Side-chain replacements in a minibinder against sarcosine oxidase subunit gamma

A proline in a surface loop, close to a tryptophan, is the landmark of this binding site on sarcosine oxidase subunit gamma from Rhodobacterales. The binder is a 94-residue minibinder. All structures and outcomes here are computed predictions, and real binding may differ.

Target sequence: MHNLNPISPLGNTKPMSEEFGSYTLSEITSYSLASFTLRKGTEGDARKIIEQFIQGSLPDIMSSNFGKISSFWIGPSQWLIEAPMETHEDLAGELTEISNGKASVTEQTDAWCRFDLNGQELASPLALLCNVDVPSFKGGEVTRCQMDHMGCFLICRDLTNVTILGPRSAANSLHHAIVTALKAVI

Starting binder: SRRRLREALERLRRLPGYEGKSPTDGVIALLDALERGDEEAEAAIEPIIELMKELTDDSQVQELAERARTDPEAQLRFIRFSRAYLQFNAPGLD

Co-folded model of the target and the binder:
């Protein structure tokens, strides 16, 4: 099916972008995601493989490494790998190929919805959404959290820009929760 | 081992703030007290280190847990990791 037009998690053919006062909330659909898990017994080999692929080190616990190919720590021996869909449409397939059985790789692109929240002061709206110590952020933090009973990842790209990854099936509920929080603080 | 896991939980169960909670909620409450700097919770750090080392077999976690004994920045990161892990990885403590 070479003319299939993808539908965003919110059901749109184009990703949405919305303004709430000085905040901008954007639906992001332009990145491929895969999980990369080191297998017991081949951890060193798998790490060398992925670090060569991303041309950088895997990040430490609860940290991120941003670049052309980004990585986010999501659990013991587990990272999300993020790459532009334009250049890495089948990211999980590429990672599976190079891993040669030394890592467990799972396609994640369609498991998540992604909202990027941009603003000068992000702690106020996020305090209404999750129990994360956003005021202590310095950039590069990643943590799993709950937003309105939905398990999410919060990734601090910088002090004015966070990524929220939630379950794709919950995109409308997550969007509603974020919008409600933004309206409450403007 | 299962014995070391049980022994760590037994020590934690006796600490202020754990009383009357499930193992998961009790350990999370102690982690919250540690993050706040409550002196009464300082005794929780060693059993929580042992608990997390038994729940995971990951060299990154093992190293962070060891550093958490003496380095305040590592301890804060270890506390935050441990809370998230217990909340979301459902390790079967209950």

In the starting model, the target's Pro76 is surrounded by binder residues Asp58, Val61, Phe81 and Tyr85. Phe81 also meets a hydrophobic patch of target Ile61, Met62 and Trp73, while the target's Lys40, Asp60 and Asp133 form salt bridges with the binder. Each variant is made from the incumbent, the best design so far, and compared with it. Its replacements are carried forward only if it comes out ahead.

The first variant combines D58S with F88Y, and predicted affinity falls sharply. In the incumbent, the binder's loop residue Asp58 rests on target Pro76 and hydrogen bonds to the backbone and side chain of Ser77, while binder Phe88, in helix 5, lies against target Arg144 and Cys145. The variant cannot be placed reliably on the target, so its contacts are unknown, and neither replacement can be singled out.

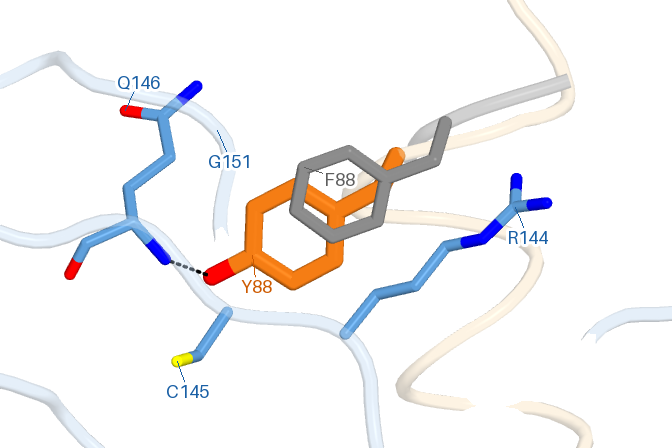
F88Y near target Arg144, Cys145 and Gln146, with the old side chain in gray, the new one in orange and target residues in blue. Only one of the repeated predictions is pictured each time, with dashes for its possible hydrogen bonds; a bond that most other predictions lack is treated as absent in the text.

R77K, in helix 5, is predicted to boost binding greatly. Like the arginine before it, the lysine forms a salt bridge with target Asp60, touches Ile61 and hydrogen bonds to its backbone. These unchanged contacts do not explain the gain. Lys77 becomes part of the incumbent.

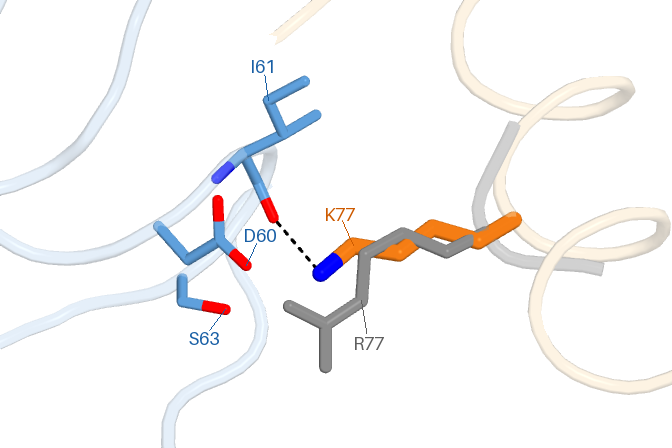
R77K beside target Asp60, Ile61 and Ser63.

With D58M, the modelled interface deteriorates severely, and no dependable binding arrangement emerges. Methionine cannot reproduce the aspartate's hydrogen bonds to target Ser77. Taken with the earlier serine variant, this suggests that the target loop favors a short carboxylate able to engage backbone and hydroxyl together.

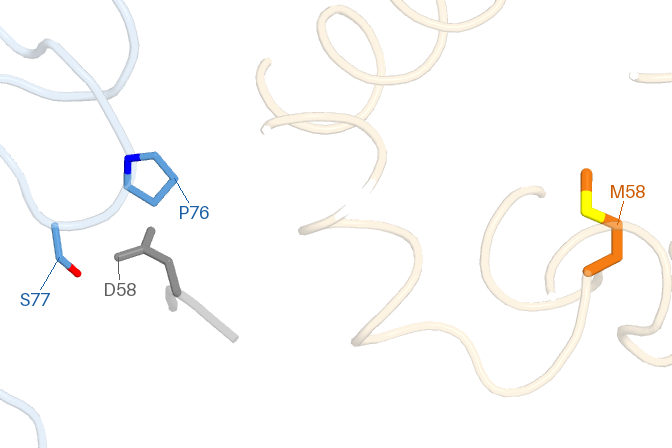
D58M, laid onto the earlier design's pose, beside target Pro76 and Ser77.

The pair F88N and N89P comes out far behind in the prediction. Binder Phe88 spans target Arg144, Cys145 and Gln146, whereas asparagine reaches only Cys145. The proline, replacing a loop residue with no stable contact, just grazes Arg144. Among other shifts, binder Phe81 leaves target Pro76 and binder Arg80 leaves target Met62. Either lost aromatic surface or a backbone constrained by proline could be responsible.

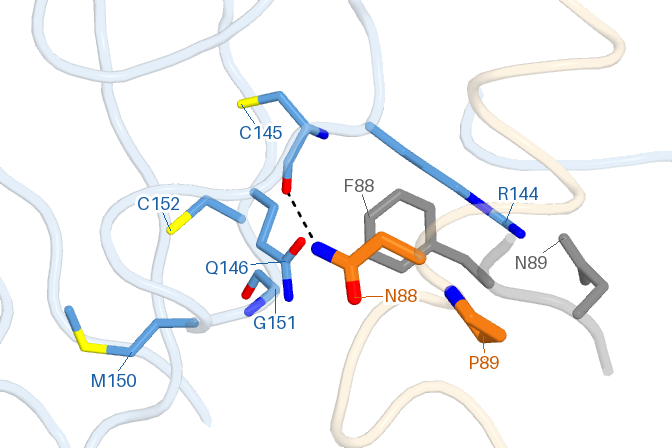
F88N and N89P with target Arg144, Cys145, Gln146 and Gly151.

Predicted affinity rises with A84L. The alanine in helix 5 only brushes target Arg144, but leucine reaches Met62, and binder Gln60 gains a hydrogen bond to the backbone of target Pro59. The longer side chain probably fills space that alanine leaves empty. Leu84 joins Lys77 in the incumbent.

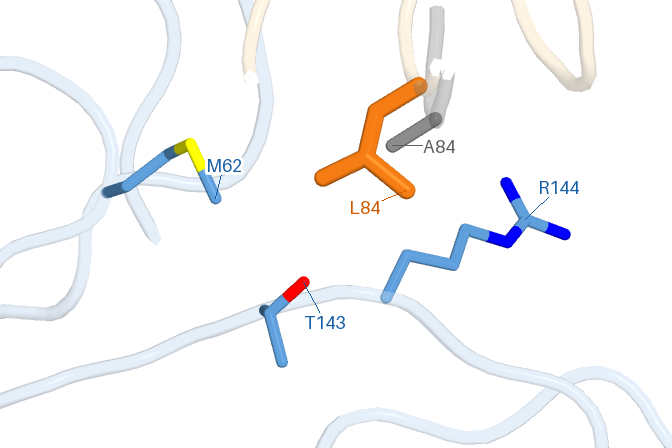
A84L among target Met62, Thr143 and Arg144.

Together, Q60Y and F88P are predicted to diminish binding greatly. The incumbent's Gln60, in helix 4, contacts target Pro59 and Ile61, and its Phe88 covers target Arg144 and Gln146. The variant yields no trustworthy complex to compare. Proline may disturb helix 5, or tyrosine may be too bulky, but the effects cannot be separated.

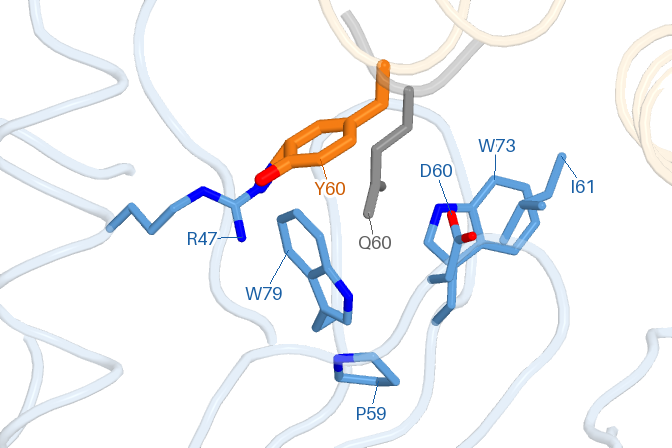
Q60Y near target Pro59, Asp60, Ile61 and Trp73.

For D57F with L84Y, predicted affinity is much lower. The tyrosine keeps leucine's contact with target Met62, adds Trp73, Ile74, Thr143 and Arg144, and hydrogen bonds to the Ile74 backbone. However, binder Asp57's salt bridge with target Lys40 disappears, the phenylalanine finds no lasting partner, and binder Glu35 sits near the similarly charged target Asp133. The electrostatic cost may dominate, or the tyrosine may crowd the site. More contacts need not mean a better design.

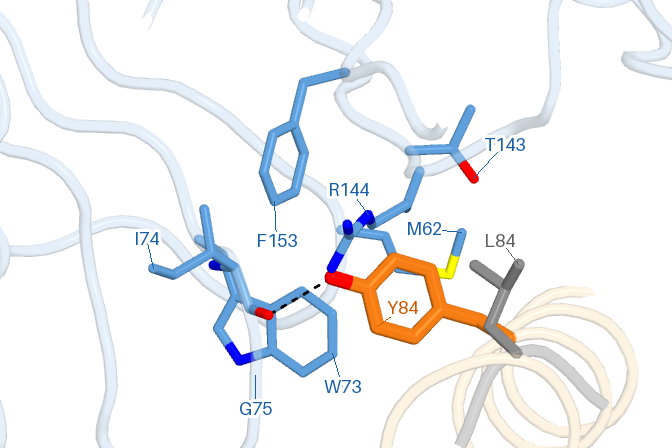
L84Y among target Met62, Trp73, Ile74, Thr143 and Arg144.

R80Y makes predicted affinity fall steeply. The binder's Arg80, in helix 5, leans on target Met62 and forms a salt bridge with Asp133, whereas tyrosine merely skims Asp133. Arginine seems to suit this spot because it offers both a flexible hydrocarbon stem and a positive tip.

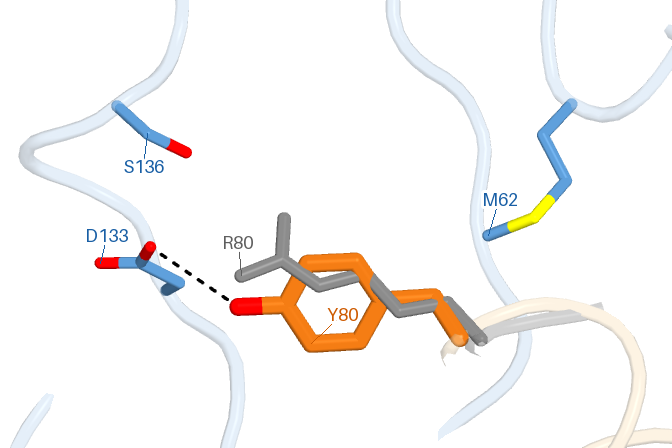
R80Y with target Met62, Asp133 and Ser136.

Q75R leaves predicted affinity about the same. Although the position belongs to helix 5, neither glutamine nor arginine engages the target consistently, which probably explains why the added charge matters so little. The incumbent keeps Gln75.

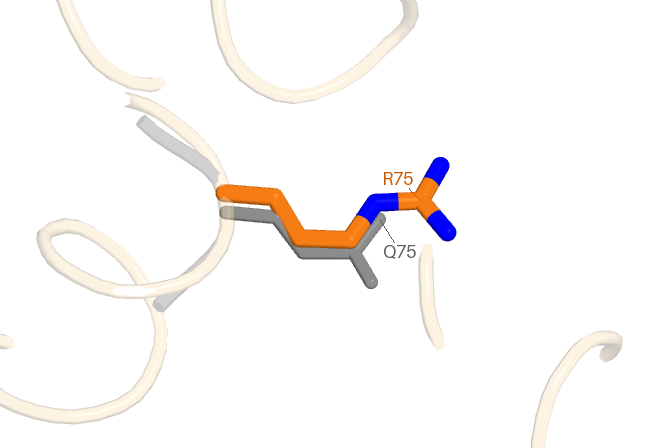
Q75R, with no target residue close enough to be drawn.

The variant carrying V61M comes out far behind in the prediction. Binder Val61, in helix 4, sits against target Pro76, and with methionine there the binder has no reliable placement. A plausible reading is that this space fits a compact side chain and cannot take a longer one, even though both are hydrophobic.

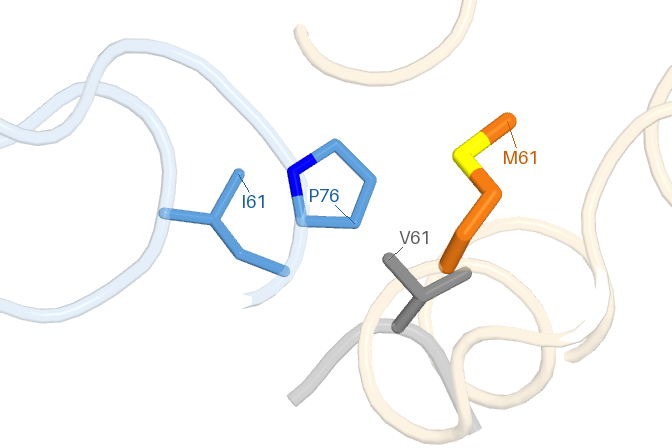
V61M beside target Ile61 and Pro76.

When F81M and L84Q are made together, the modelled interface improves. Methionine retains phenylalanine's contacts with target Ile61 and Trp73 but gives up Pro76, which binder Thr56 now touches. Glutamine trades leucine's contact with target Met62 for packing against Arg144 and a hydrogen bond to its backbone. Pairing with that strand backbone may help, though neither replacement is tested alone. Met81 and Gln84 enter the incumbent alongside Lys77.

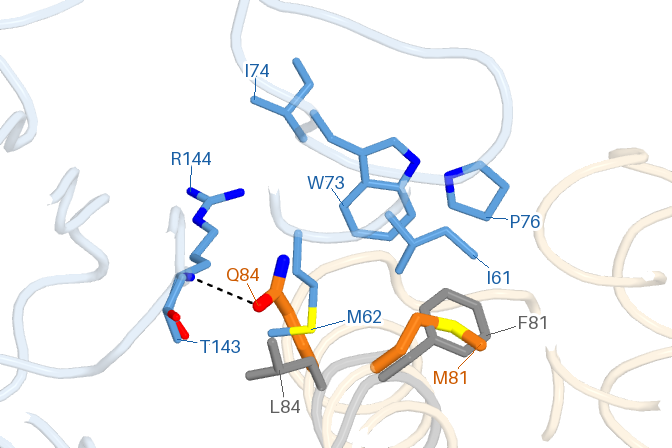
F81M and L84Q with target Ile61, Met62, Trp73, Pro76 and Arg144.

T56W plus R80L is predicted to diminish binding. Tryptophan rests on target Pro76 as threonine does, and leucine preserves the contact with target Met62 but loses the salt bridge to Asp133. This agrees with R80Y in suggesting that the charge is useful, although the tryptophan may contribute to the loss.

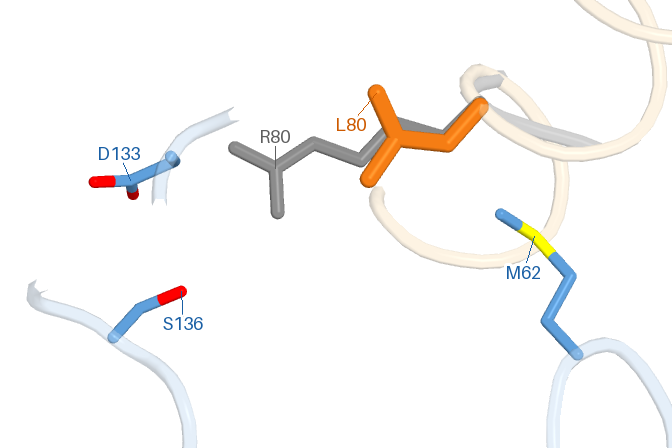
R80L near target Met62, Asp133 and Ser136.

Combining Q84E with F88N gives a variant roughly level with the incumbent in the prediction. Glutamate keeps glutamine's contacts and adds a salt bridge to target Arg144 and a hydrogen bond to Thr143. Asparagine loses phenylalanine's reach to target Cys145 and Gln146 but touches and hydrogen bonds to Arg144. The new polar interactions may offset the lost packing. Neither replacement is kept.

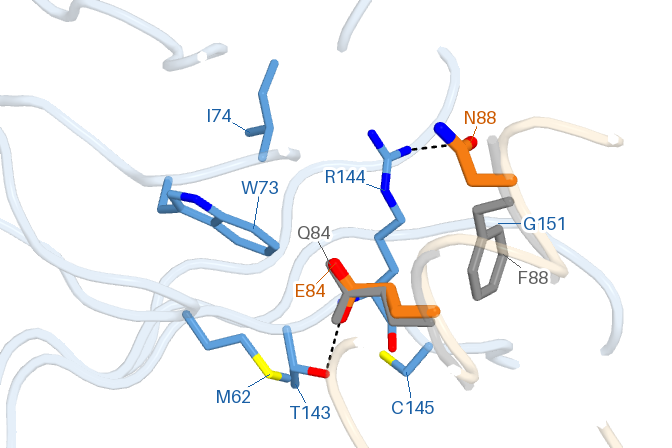
Q84E and F88N with target Thr143, Arg144 and Cys145.

Predicted affinity hardly moves with Y85F. Either ring lies against target Pro76 from helix 5, so the hydroxyl appears dispensable. Tyr85 stays in the incumbent.

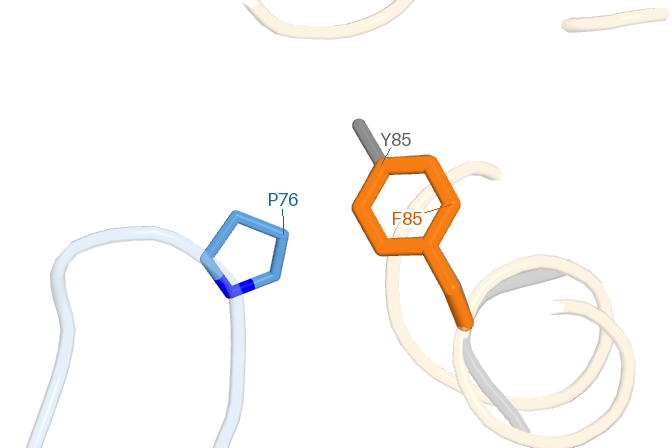
Y85F beside target Pro76.

With L64Y and M81S, predicted affinity is lower. The tyrosine, in helix 4, keeps leucine's contact with target Ile61 and adds packing and a hydrogen bond to Asp60. Serine touches target Met62 and Trp73 but no longer Ile61. Elsewhere, binder Lys77 swaps its hydrogen bond to the target Ile61 backbone for one to Ser63, and binder Gln84 takes over from Arg80 against target Met62. Thinner coverage of the hydrophobic patch may outweigh the new polar contacts, but either replacement could be the cause.

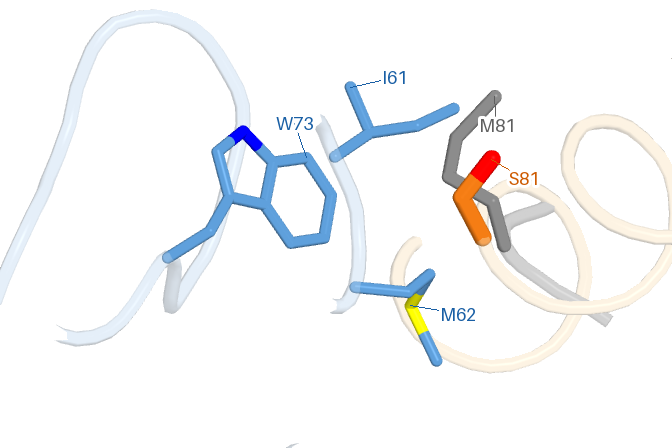
M81S among target Ile61, Met62 and Trp73.

Q60A makes no appreciable difference to predicted binding. Alanine still touches target Ile61 while giving up glutamine's hydrogen bonds to Asp60 and the Pro59 backbone. Those bonds apparently add little, perhaps because water can satisfy the same groups. The incumbent retains Gln60.

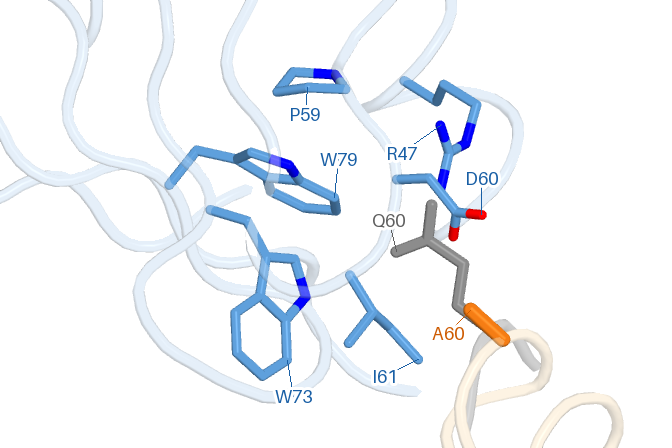
Q60A near target Pro59, Asp60, Ile61 and Trp73.

Under T56V, predicted affinity holds steady. Valine resembles threonine in shape and also meets target Pro76, so the hydroxyl seems unimportant. Binder Gln60 loses its hydrogen bond to the target Pro59 backbone, again at no evident cost. The replacement is not carried forward.

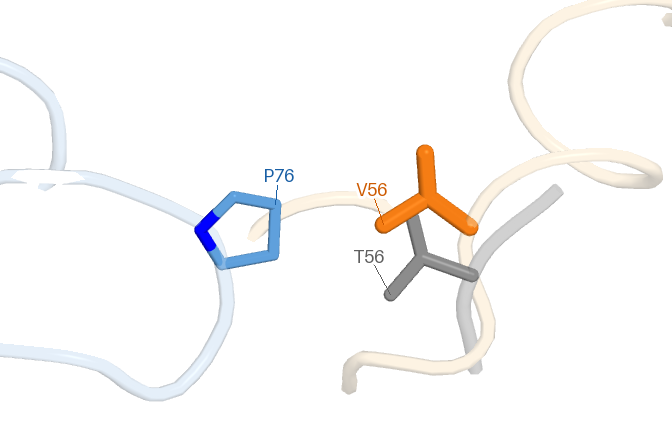
T56V beside target Pro76.

F88M causes the modelled interface to deteriorate sharply. Methionine stays on target Arg144 but exchanges Cys145 and Gln146 for Phe153, and binder Asp57 ends up near the negative charge of target Glu43. A flat ring may cover this strand better than a flexible chain does. The only variant that loses the ring without penalty also adds polar bonds to Arg144.

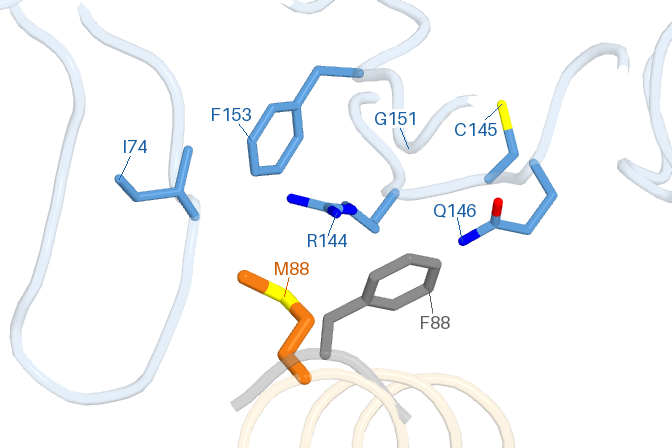
F88M with target Arg144, Cys145, Gln146 and Phe153.

The best design overall carries R77K, F81M and A84Q relative to the start, and its predicted affinity is much higher than that of the starting binder.

Final binder: SRRRLREALERLRRLPGYEGKSPTDGVIALLDALERGDEEAEAAIEPIIELMKELTDDSQVQELAERARTDPEAQLKFIRMSRQYLQFNAPGLD

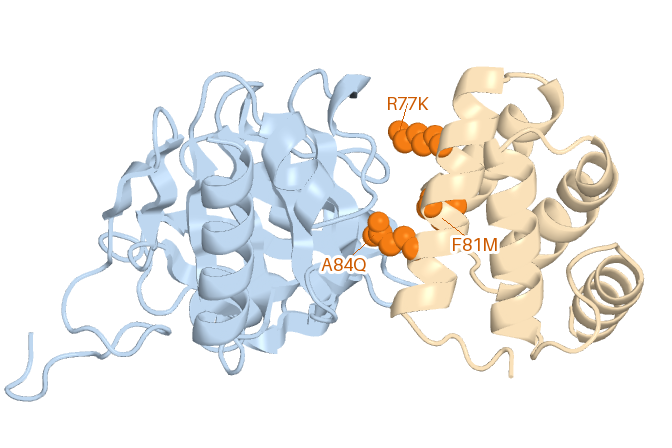
The final complex, with the target in pale blue, the binder in pale orange and the side chains that differ from the start as orange spheres.

The predictions favor a binder that fits closely around the target's Pro76 loop. That means aspartate at binder position 58 to hydrogen bond with target Ser77, a compact valine at binder position 61, and either tyrosine or phenylalanine at 85. Over the target's Ile61, Met62 and Trp73, they favor lysine rather than arginine at binder position 77, along with the hydrophobic pair Leu64 and Met81. In the final model, Lys77 holds target Ile61 and its backbone, without the earlier salt bridge.

Binder position 84 does well with a medium-length side chain, best as glutamine bonded to the target's Arg144 backbone in combination with binder Met81. Phenylalanine at binder position 88 covers the same strand. Charge pairing of binder Arg80 with target Asp133 is favored, as is, less certainly, that of binder Asp57 with target Lys40. Binder positions 56, 60 and 75 tolerate valine, alanine and arginine respectively, with no predicted gain. The changes to avoid in the binder are removing the carboxylate at 58 or the positive charge at 80, lengthening the side chain at 61, and giving up the ring at 88 without compensating contacts. Prolines at 88 or 89 also look risky, although they appear only alongside other replacements.